# Reading an interface, one mutant at a time

Target, Xanthoxin dehydrogenase from Coffea (the sequence may be one domain of it): MVNNVGISGPPCSNIRNFELSEFEKVFDVNVKGAFLGMKYAAGIMIPLKKGSIVSLSSVASAIAGAGTHAYVGSKHAIVGLTKSAAAELGKHNIRVNCVSPYAVATPLAFAYVPEDERTEEAIDGFRSFVGRNANLQGVELTVDDVANAVLFLASDEARYVSATNLMVDGGFSCVNHSLCAFR

Starting binder, a minibinder of 91 residues: GERTYRIYVINTDGEEVASADLVVDLDDGTYELKNVEAVSDEAEDALEDAAEFVQTIVLAAADSGIDDLEDTAVIIDSEGDISFAVILGEN

Folding the sequences together gives this model.
């Protein structure tokens, strides 16, 4: 859902009309899926007494208005699961973190958009929307930027970093330009 | 050189539904999936999506002089009824 925000404008979410089946589907994939991934990884790593578990979340884990109600709730839940798993797995020398990126305008970012809606005009509209709403100007967030954050958390350079939500968002989730102090 | 990792896809019931050896060629920045096991076309598609992201991490590790990611799990959601964890392990 967040991946669809910039193509034709944000999806309008009306809580009175939000389908329960859509809410359940988003939670099954994003929340239950994240939990099952942590469970599976823990099963492998606990006997080894070492490991790093990194989940992908979103800026929607820290701020609302960047996706549907179900999406925002689900991405916040990944942070809670991260902290809870980190609390248990710390005694096994396993670190648990998540990465929360701003929007990336790549084919992966459009995985949730139907193929017949992935026109060149829609992609360009998404990139334009993402660019004008970004806090950090002059650069576009890429898959490589997200991958580098994951790599840091996986590496020994992060050997004492656990239970954290690493924002890769150019400051988007913690600033507000609506008062026009700087814009 | 080459780096090889086993990657796994699990479904929303906690079952492994796909796995493969991800072989990344560090010299030309390409990758190949070998020894692919998948229970459905949907599981195989999820595996391929995961491989594309994971190979980016592997290439970044090589550029940074980081030799080994075997103790890492990267958890990525996917479209549909499949959620997956990508576990980077010895094949």
């Amino acid at each position: 859902m967040v991946n669809n925000v910039g193509i034709s404008g944000p999806p309008c979410s009306n809580i009175r009309n939000f389908e329960l089946s859509e809410f359940e589907k988003v939670f099954d994939v994003n929340v239950k899926g994240a939990f099952l991934g942590m469970k599976y990884a823990a099963g492998i790593m606990i006997p080894l007494k070492k490991g790093s578990i990194v989940s992908l979340s979103s800026v929607a884990s820290a701020i609302a208005g960047a996706g549907t109600h179900a999406y925002v709730g689900s991405k916040h839940a990944i942070v809670g699961l991260t902290k809870s798993a980190a609390a248990e797995l710390g005694k096994h020398n396993i670190r648990v973190n998540c990465v929360s990126p701003y929007a990336v305008a790549t084919p992966l970012a459009f995985a949730y958009v139907p193929e017949d809606e992935r026109t060149e005009e829609a992609i360009d509209g998404f990139r334009s929307f993402v660019g004008r709403n970004a806090n950090l100007q002059g650069v576009e967030l890429t898959v490589d930027d997200v991958a580098n954050a994951v790599l840091f958390l996986a590496s020994d350079e992060a050997r004492y970093v656990s239970a954290t939500n690493l924002m890769v968002d150019g400051g988007f989730s913690c600033v507000n330009h609506s008062l026009c102090a700087f814009r | 050189g080459e780096r090889t990792y086993r990657i796994y896809v699990i479904n929303t019931d906690g079952e492994e539904v796909a796995s493969a050896d991800l072989v990344v060629d560090l010299d030309d920045g390409t990758y190949e999936l070998k020894n692919v096991e998948a229970v459905s076309d949907e599981a195989e598609d999820a595996l391929e999506d995961a491989a594309e992201f994971v190979q980016t991490i592997v290439l970044a590790a090589a550029d940074s002089g980081i030799d080994d990611l075997e103790d890492t799990a990267v958890i990525i959601d996917s479209e549909g009824d499949i959620s997956f964890a990508v576990i980077l392990g010895e094949n």

Every structure and every effect on binding described here is a reasonable guess computed by a structure prediction model, not a laboratory measurement.

## 1. D71N/S78T

Could D71N/S78T boost the avidity of the binder for the target?

Prediction: Yes, it likely boosts binding, and both replacements enter the parent sequence. Binder residue 71 sits in the loop just before strand 4. As D71 it forms a salt bridge with target K50 and shares a backbone hydrogen bond with target S52. N71 keeps the backbone bond but gives up the salt bridge. In the loop after strand 4, S78 has only slight contact with target V29 and Y112, and T78 only slight contact with V2 and V29. Elsewhere, binder I10 loses target L36 and T12 loses K32. These contacts do not explain the gain: a charge pair disappears and nothing obvious replaces it.

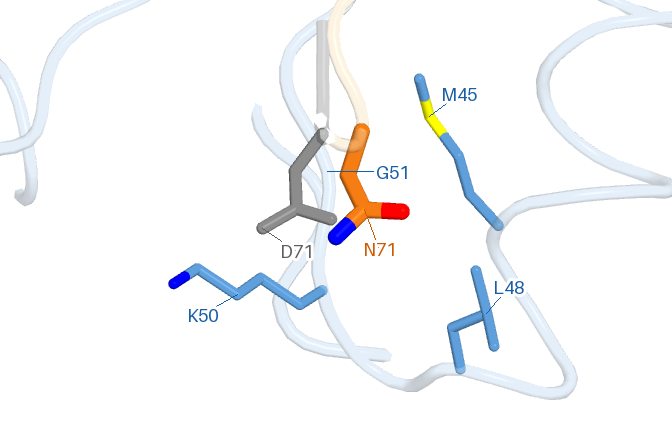
Close-up of D71N near target residues M45, L48, K50 and G51, with the old side chain in gray, the new one in orange and the target's residues in blue. These views use one predicted model apiece and draw its polar contacts as dashes; a bond that most other predictions lack is treated as absent in the text.

## 2. I66M/A73S

Summarise the binding consequence of the I66M/A73S mutant for the target.

Prediction: Reduced binding, so the parent sequence stays as it was. Binder I66, in the loop after helix 1, rests against target L151; M66 keeps that contact and adds S155. Binder A73 lies in strand 4, where its backbone bonds to target S52 and V54 and its small side chain meets I53. S73 keeps all of this. The contact lists therefore show no loss. One possible reason is that serine brings a polar hydroxyl to a spot facing nonpolar I53, though the two replacements are not separated here.

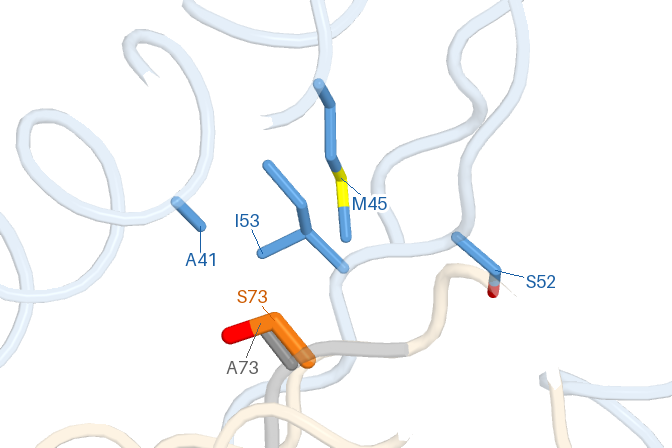
Close-up of A73S near target residues A41, M45, S52 and I53.

## 3. I57V/I76L

Is the I57V/I76L mutant worth synthesizing if the goal is tighter binding?

Prediction: Yes, likely worth it; both replacements join the parent sequence. Binder residue 57 is on helix 1, facing a nonpolar patch of the target. I57 touches target A147 and V150, while the slightly smaller V57 touches those two and L151 as well. Binder residue 76 is in the loop that follows strand 4. I76 has only marginal contact with target L56, and L76 settles firmly against it. Both changes keep a nonpolar side chain and extend its nonpolar contact, which probably helps, although the share owed to each is unknown.

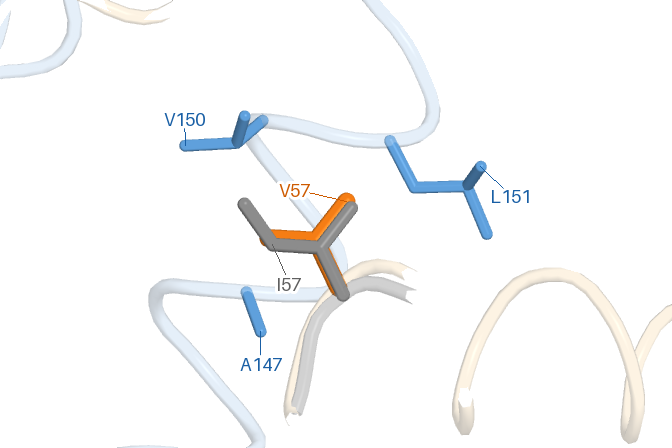
Close-up of I57V near target residues A147, V150 and L151.

## 4. T12S/F53Y/V57I

Is the T12S/F53Y/V57I mutant a stronger binder?

Prediction: No, it's a much weaker binder, and the parent sequence is kept. On binder helix 1, F53 is packed among target V143, V146, A147 and V150; Y53 has only light contact with L56, V146 and V150. Next to it, V57 touches A147, V150 and L151, but I57 holds only V150. In a loop near the start of the binder, S12 keeps the backbone hydrogen bond to target K32 and loses the contact with D28. Binder S83 gains a hydrogen bond to the backbone of V29, which evidently does not compensate. Tyrosine's added hydroxyl is probably a poor match for so nonpolar a patch, but three replacements share the blame.

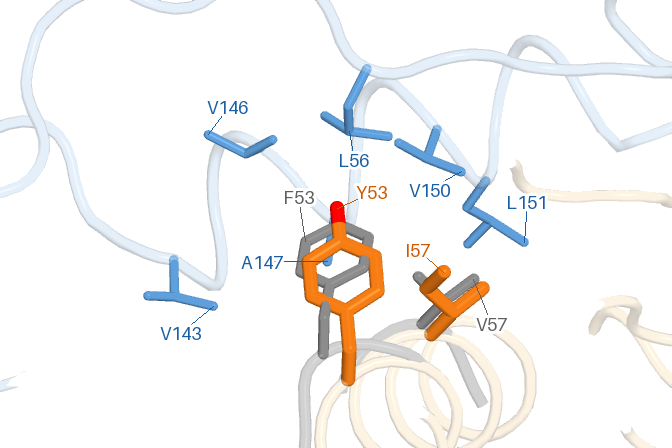
Close-up of F53Y and V57I near target residues L56, V143, V146, A147, V150 and L151.

## 5. V57R/N71S

After V57R/N71S, does the binder bind the target more or less avidly?

Prediction: Less avidly, it seems, and by a wide margin; the parent sequence is unchanged. V57 on the binder's helix meets target A147, V150 and L151, whereas R57 keeps only A147. At position 71, serine preserves the backbone hydrogen bond with target S52, just as asparagine does. Further off, binder T12 loses both D28 and its backbone bond to K32, and F53 loses V143. There are small gains: Y8 reaches I44, I66 reaches S155, and T72 bonds to the backbone of A154. The likeliest reason for the drop is a positive charge placed against nonpolar target residues, though N71S cannot be ruled out as a contributor.

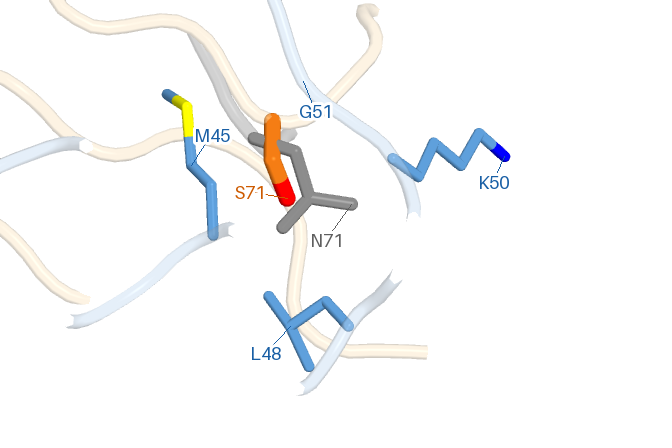
Close-up of N71S near target residues M45, L48, K50 and G51.

## 6. T12W/A60M

Could T12W/A60M boost the avidity of the binder for the target?

Prediction: No, it likely reduces binding, and neither replacement is kept. Binder W12 retains the backbone hydrogen bond to target K32 but, despite its size, no longer rests on D28 as T12 does. On helix 1, A60 only grazes target N148 and L151, while M60 makes solid contact with D144, A147 and N148. Those new contacts come as neighbors on the same helix lose theirs: T56 gives up D144, and V57 gives up V150. Perhaps the larger side chain at 60 crowds that helix face, so that adding contact in one place costs it in another.

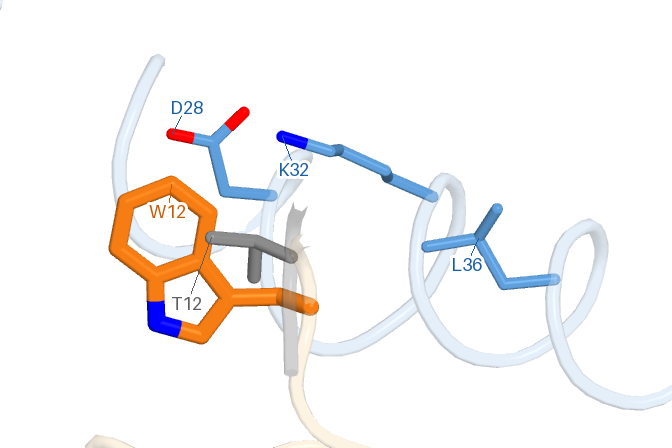
Close-up of T12W near target residues D28, K32 and L36.

## 7. A73D/D81S

Summarise the binding consequence of the A73D/D81S mutant for the target.

Prediction: Strongly reduced binding; the parent sequence stands. In binder strand 4, D73 keeps the backbone hydrogen bonds to target S52 and V54, still meets I53 and also touches A41. Its neighbor I75, however, loses contact with I53. In the loop after that strand, D81 forms a salt bridge with target K25, and S81 has no lasting contact with the target. A negative charge set against nonpolar A41 and I53 is a plausible cause, with the lost salt bridge as a possible second one. The pair cannot be divided further.

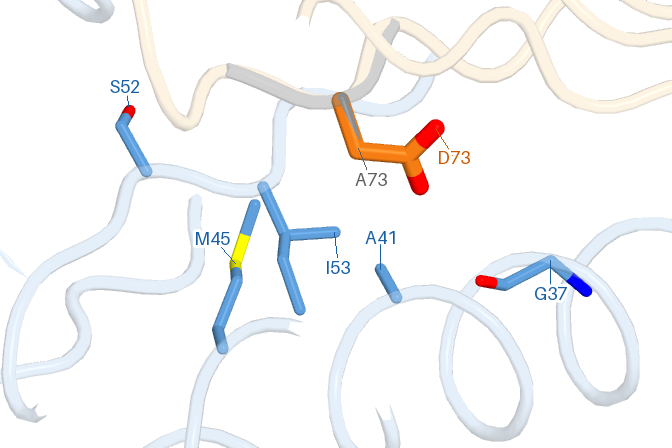
Close-up of A73D near target residues G37, A41, M45, S52 and I53.

## 8. T12L/T56I/S64K

Is the T12L/T56I/S64K mutant worth synthesizing if the goal is tighter binding?

Prediction: Yes, likely worth it, and all three replacements pass into the parent sequence. Binder L12 keeps T12's contact with target D28 and its backbone hydrogen bond to K32, and adds V29. On helix 1, I56 touches the same target residues as T56: V143, D144 and A147. Near the end of that helix, K64 is only loosely in contact with N148 and L151. Binder D68 now meets S155 and bonds to the backbone of D156, though its negative charge lies close to that of D156. The D81 salt bridge with K25 is lost. Extra nonpolar surface at 12 and 56 may help, but no single replacement can claim the gain.

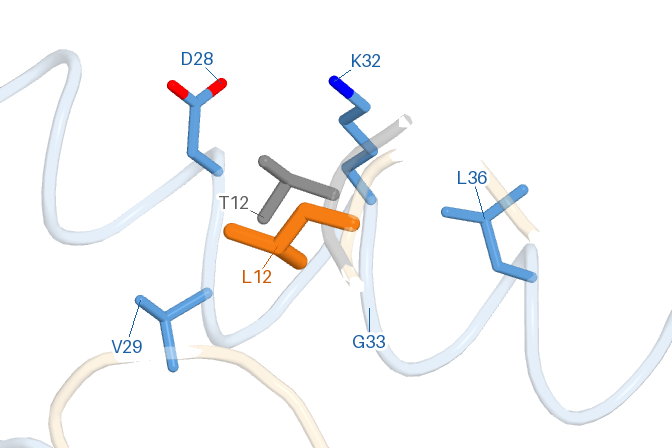
Close-up of T12L near target residues D28, V29, K32, G33 and L36.

## 9. I10L/D68S

Is the I10L/D68S mutant a stronger binder?

Prediction: No, it binds about as well, and the parent sequence carries on unchanged. Binder residue 10, in strand 1, rests on target Y40 as either isoleucine or leucine. The larger change is in the loop before strand 4: D68 touches target S155 and D156 and bonds to the backbone of D156, while S68 has no lasting contact. Binder L69 also lets go of L151. So much lost contact might be expected to hurt. Possibly the loss is offset by removing a negative charge that sits near the negative D156.

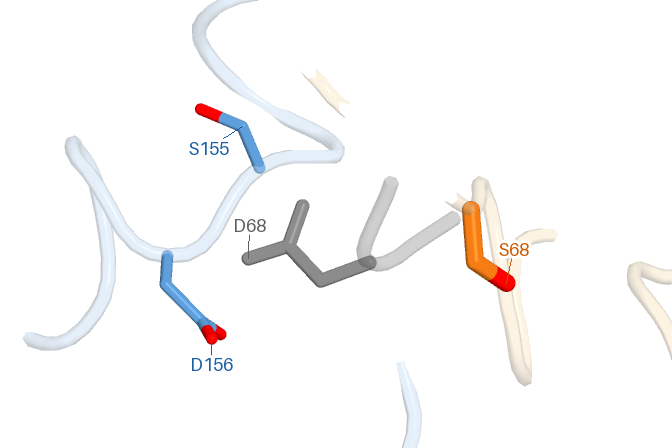
Close-up of D68S near target residues S155 and D156.

## 10. D77E/G80E/D81E

After D77E/G80E/D81E, does the binder bind the target more or less avidly?

Prediction: Apparently neither; binding looks unchanged, and the parent sequence remains. All three positions lie in the binder loop between strands 4 and 5. D77 forms a salt bridge with target K75; E77, with the same charge on a longer side chain, instead lies against V29 and A34. At position 80, both glycine and glutamate make only faint contact with V29. At 81, neither aspartate nor glutamate has a lasting contact. The new contacts of E77 may make up for the lost salt bridge, while the other two sites offer little to gain or lose.

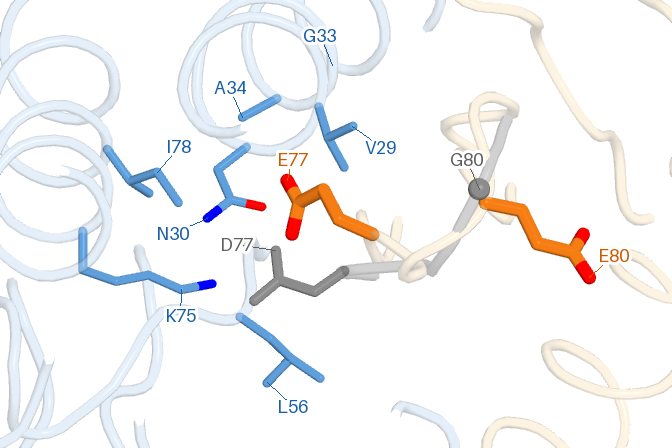
Close-up of D77E and G80E near target residues V29, N30, G33, A34, L56, K75 and I78.

## 11. T72A/D81E

Could T72A/D81E boost the avidity of the binder for the target?

Prediction: No, binding likely stays level, and the parent sequence is retained. Binder residue 72 opens strand 4 and lies against target A154. A72 makes the same contact as T72, so the hydroxyl that is removed seems to matter little here. D81, out in the loop, touches nothing on the target for long, and neither does E81. With the contacts the same before and after, a level result is what one would expect.

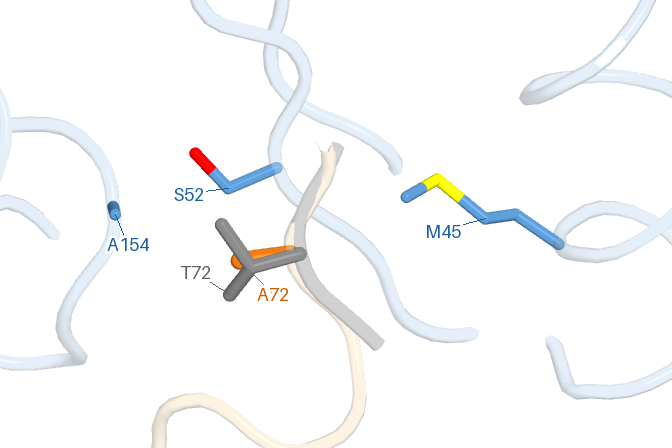
Close-up of T72A near target residues M45, S52 and A154.

## 12. T72N/A73M

Summarise the binding consequence of the T72N/A73M mutant for the target.

Prediction: Reduced binding, so the parent sequence is kept. Here the binder's placement on the target shifts. N72 leaves A154 for K50 and takes up a backbone hydrogen bond with S52. M73 loses the backbone bonds to S52 and V54 and the contact with I53, and lies against A154 instead. Binder V74 gains A41, M45 and a backbone bond to S52. Meanwhile Y8 loses Y40, and D68 loses S155 and its bond to D156. A likely reason is size: methionine is much larger than the alanine it replaces beside I53. N72 may also contribute.

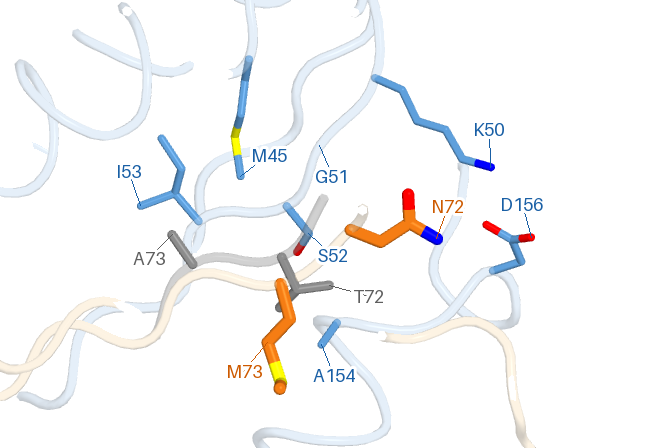
Close-up of A73M and T72N near target residues M45, K50, G51, S52, I53, A154 and D156.

## 13. I10Q/V57F

Is the I10Q/V57F mutant worth synthesizing if the goal is tighter binding?

Prediction: No, it probably binds much worse, and the parent sequence is unaltered. In binder strand 1, Q10 still touches target Y40, as I10 does. On helix 1, F57 holds V150 and L151 and gains A154, but loses A147. Its neighbors suffer too: F53 loses V146 and V150, and I56 loses V143. The bulky aromatic ring at 57 may well push the helix out of its good fit. Polar Q10 beside an aromatic target residue could add to the loss.

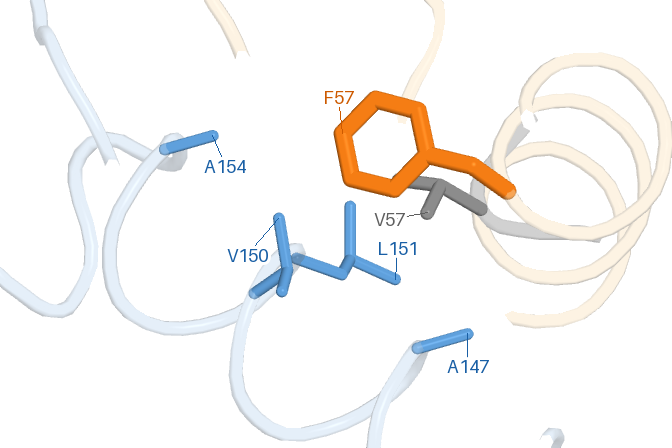
Close-up of V57F near target residues A147, V150, L151 and A154.

## 14. D68S/D81E/F84V

Is the D68S/D81E/F84V mutant a stronger binder?

Prediction: No, it binds about as well, and the parent sequence does not change. Binder S68 again gives up D68's contacts with target S155 and D156, including the hydrogen bond to the backbone of D156. Position 81 makes no lasting contact as either residue. F84, just before strand 5, has none either, and V84 only brushes G37. As before, relief from the like charge of D156 may balance the lost bond.

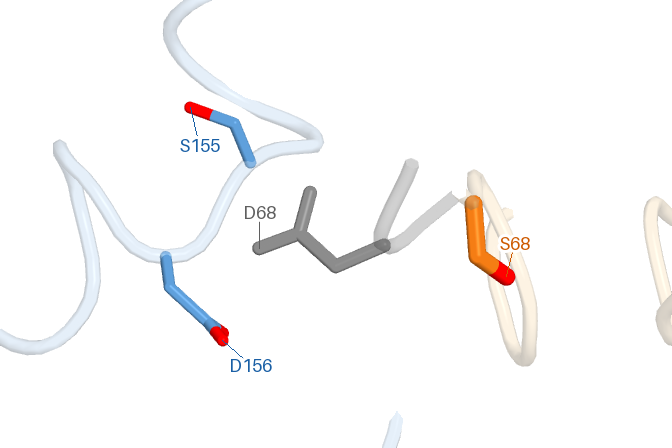
Close-up of D68S near target residues S155 and D156.

## 15. I56K/I82Y

After I56K/I82Y, does the binder bind the target more or less avidly?

Prediction: Apparently neither; binding looks unchanged, and the parent sequence stays. On binder helix 1, I56 touches target V143, D144 and A147. K56 keeps V143, loses A147 and forms a salt bridge with D144. In the loop before strand 5, I82 has no lasting contact, and Y82 only skims V29. Binder Y8 loses Y40. The new pairing of opposite charges plausibly makes up for the nonpolar contact given away.

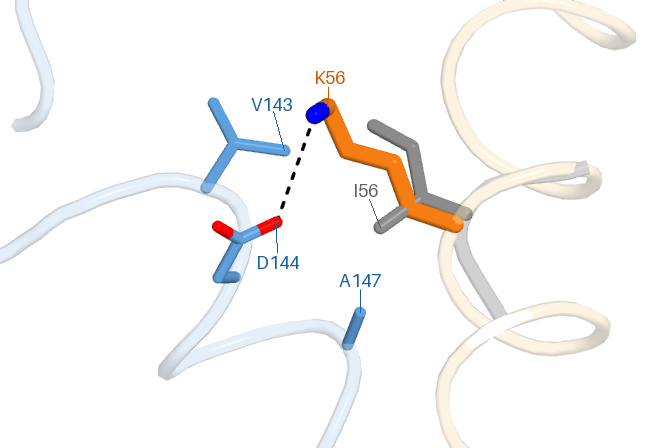
Close-up of I56K near target residues V143, D144 and A147.

## The best design and what this target wants

The best design is the parent sequence as it stands after the last trial. It carries D71N, S78T, I57V, I76L, T12L, T56I and S64K, and its predicted binding is far better than that of the start.

Final binder: GERTYRIYVINLDGEEVASADLVVDLDDGTYELKNVEAVSDEAEDALEDAAEFVQIVVLAAADKGIDDLENTAVILDTEGDISFAVILGEN

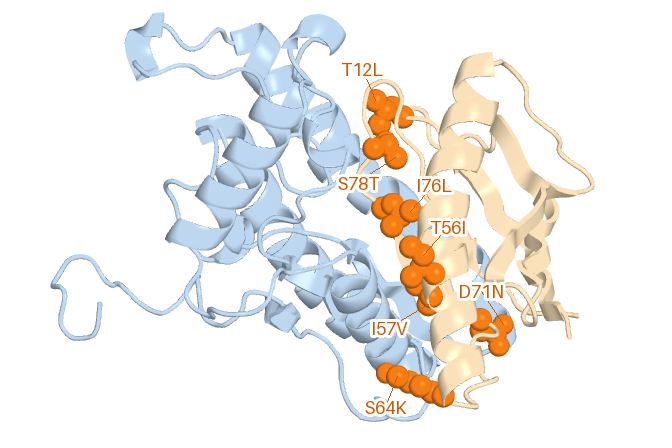
The whole final complex, with the target in pale blue, the binder in pale orange and the side chains that differ from the start shown as orange spheres.

The predictions favor a nonpolar binder helix against target V143, V146, A147, V150 and L151. Position 57 wants a compact nonpolar side chain: valine arrives with a gain, while isoleucine, arginine and phenylalanine each appear in a much weaker mutant, always with partners. Phenylalanine looks worth keeping at 53, where tyrosine is tried only once and in company. Position 56 is more forgiving, since lysine can pair with target D144.

The second anchor is binder strand 4, whose backbone bonds to target S52 and V54. Alanine suits position 73; serine, aspartate and methionine all come with losses, so polarity, charge and bulk are best avoided there. Position 72 accepts alanine.

At position 12, leucine is the favored choice over threonine, serine and tryptophan, and leucine at 76 reaches target L56. Both lessons rest on combined replacements. Asparagine at 71 accompanies a gain that the contacts leave unexplained.

Positions 68, 77 and 81 tolerate the changes tried in the final parent, so they offer room for other needs. Binder Y8, E16, A61 and I75 also touch the target but are never varied, so their importance is only inferred.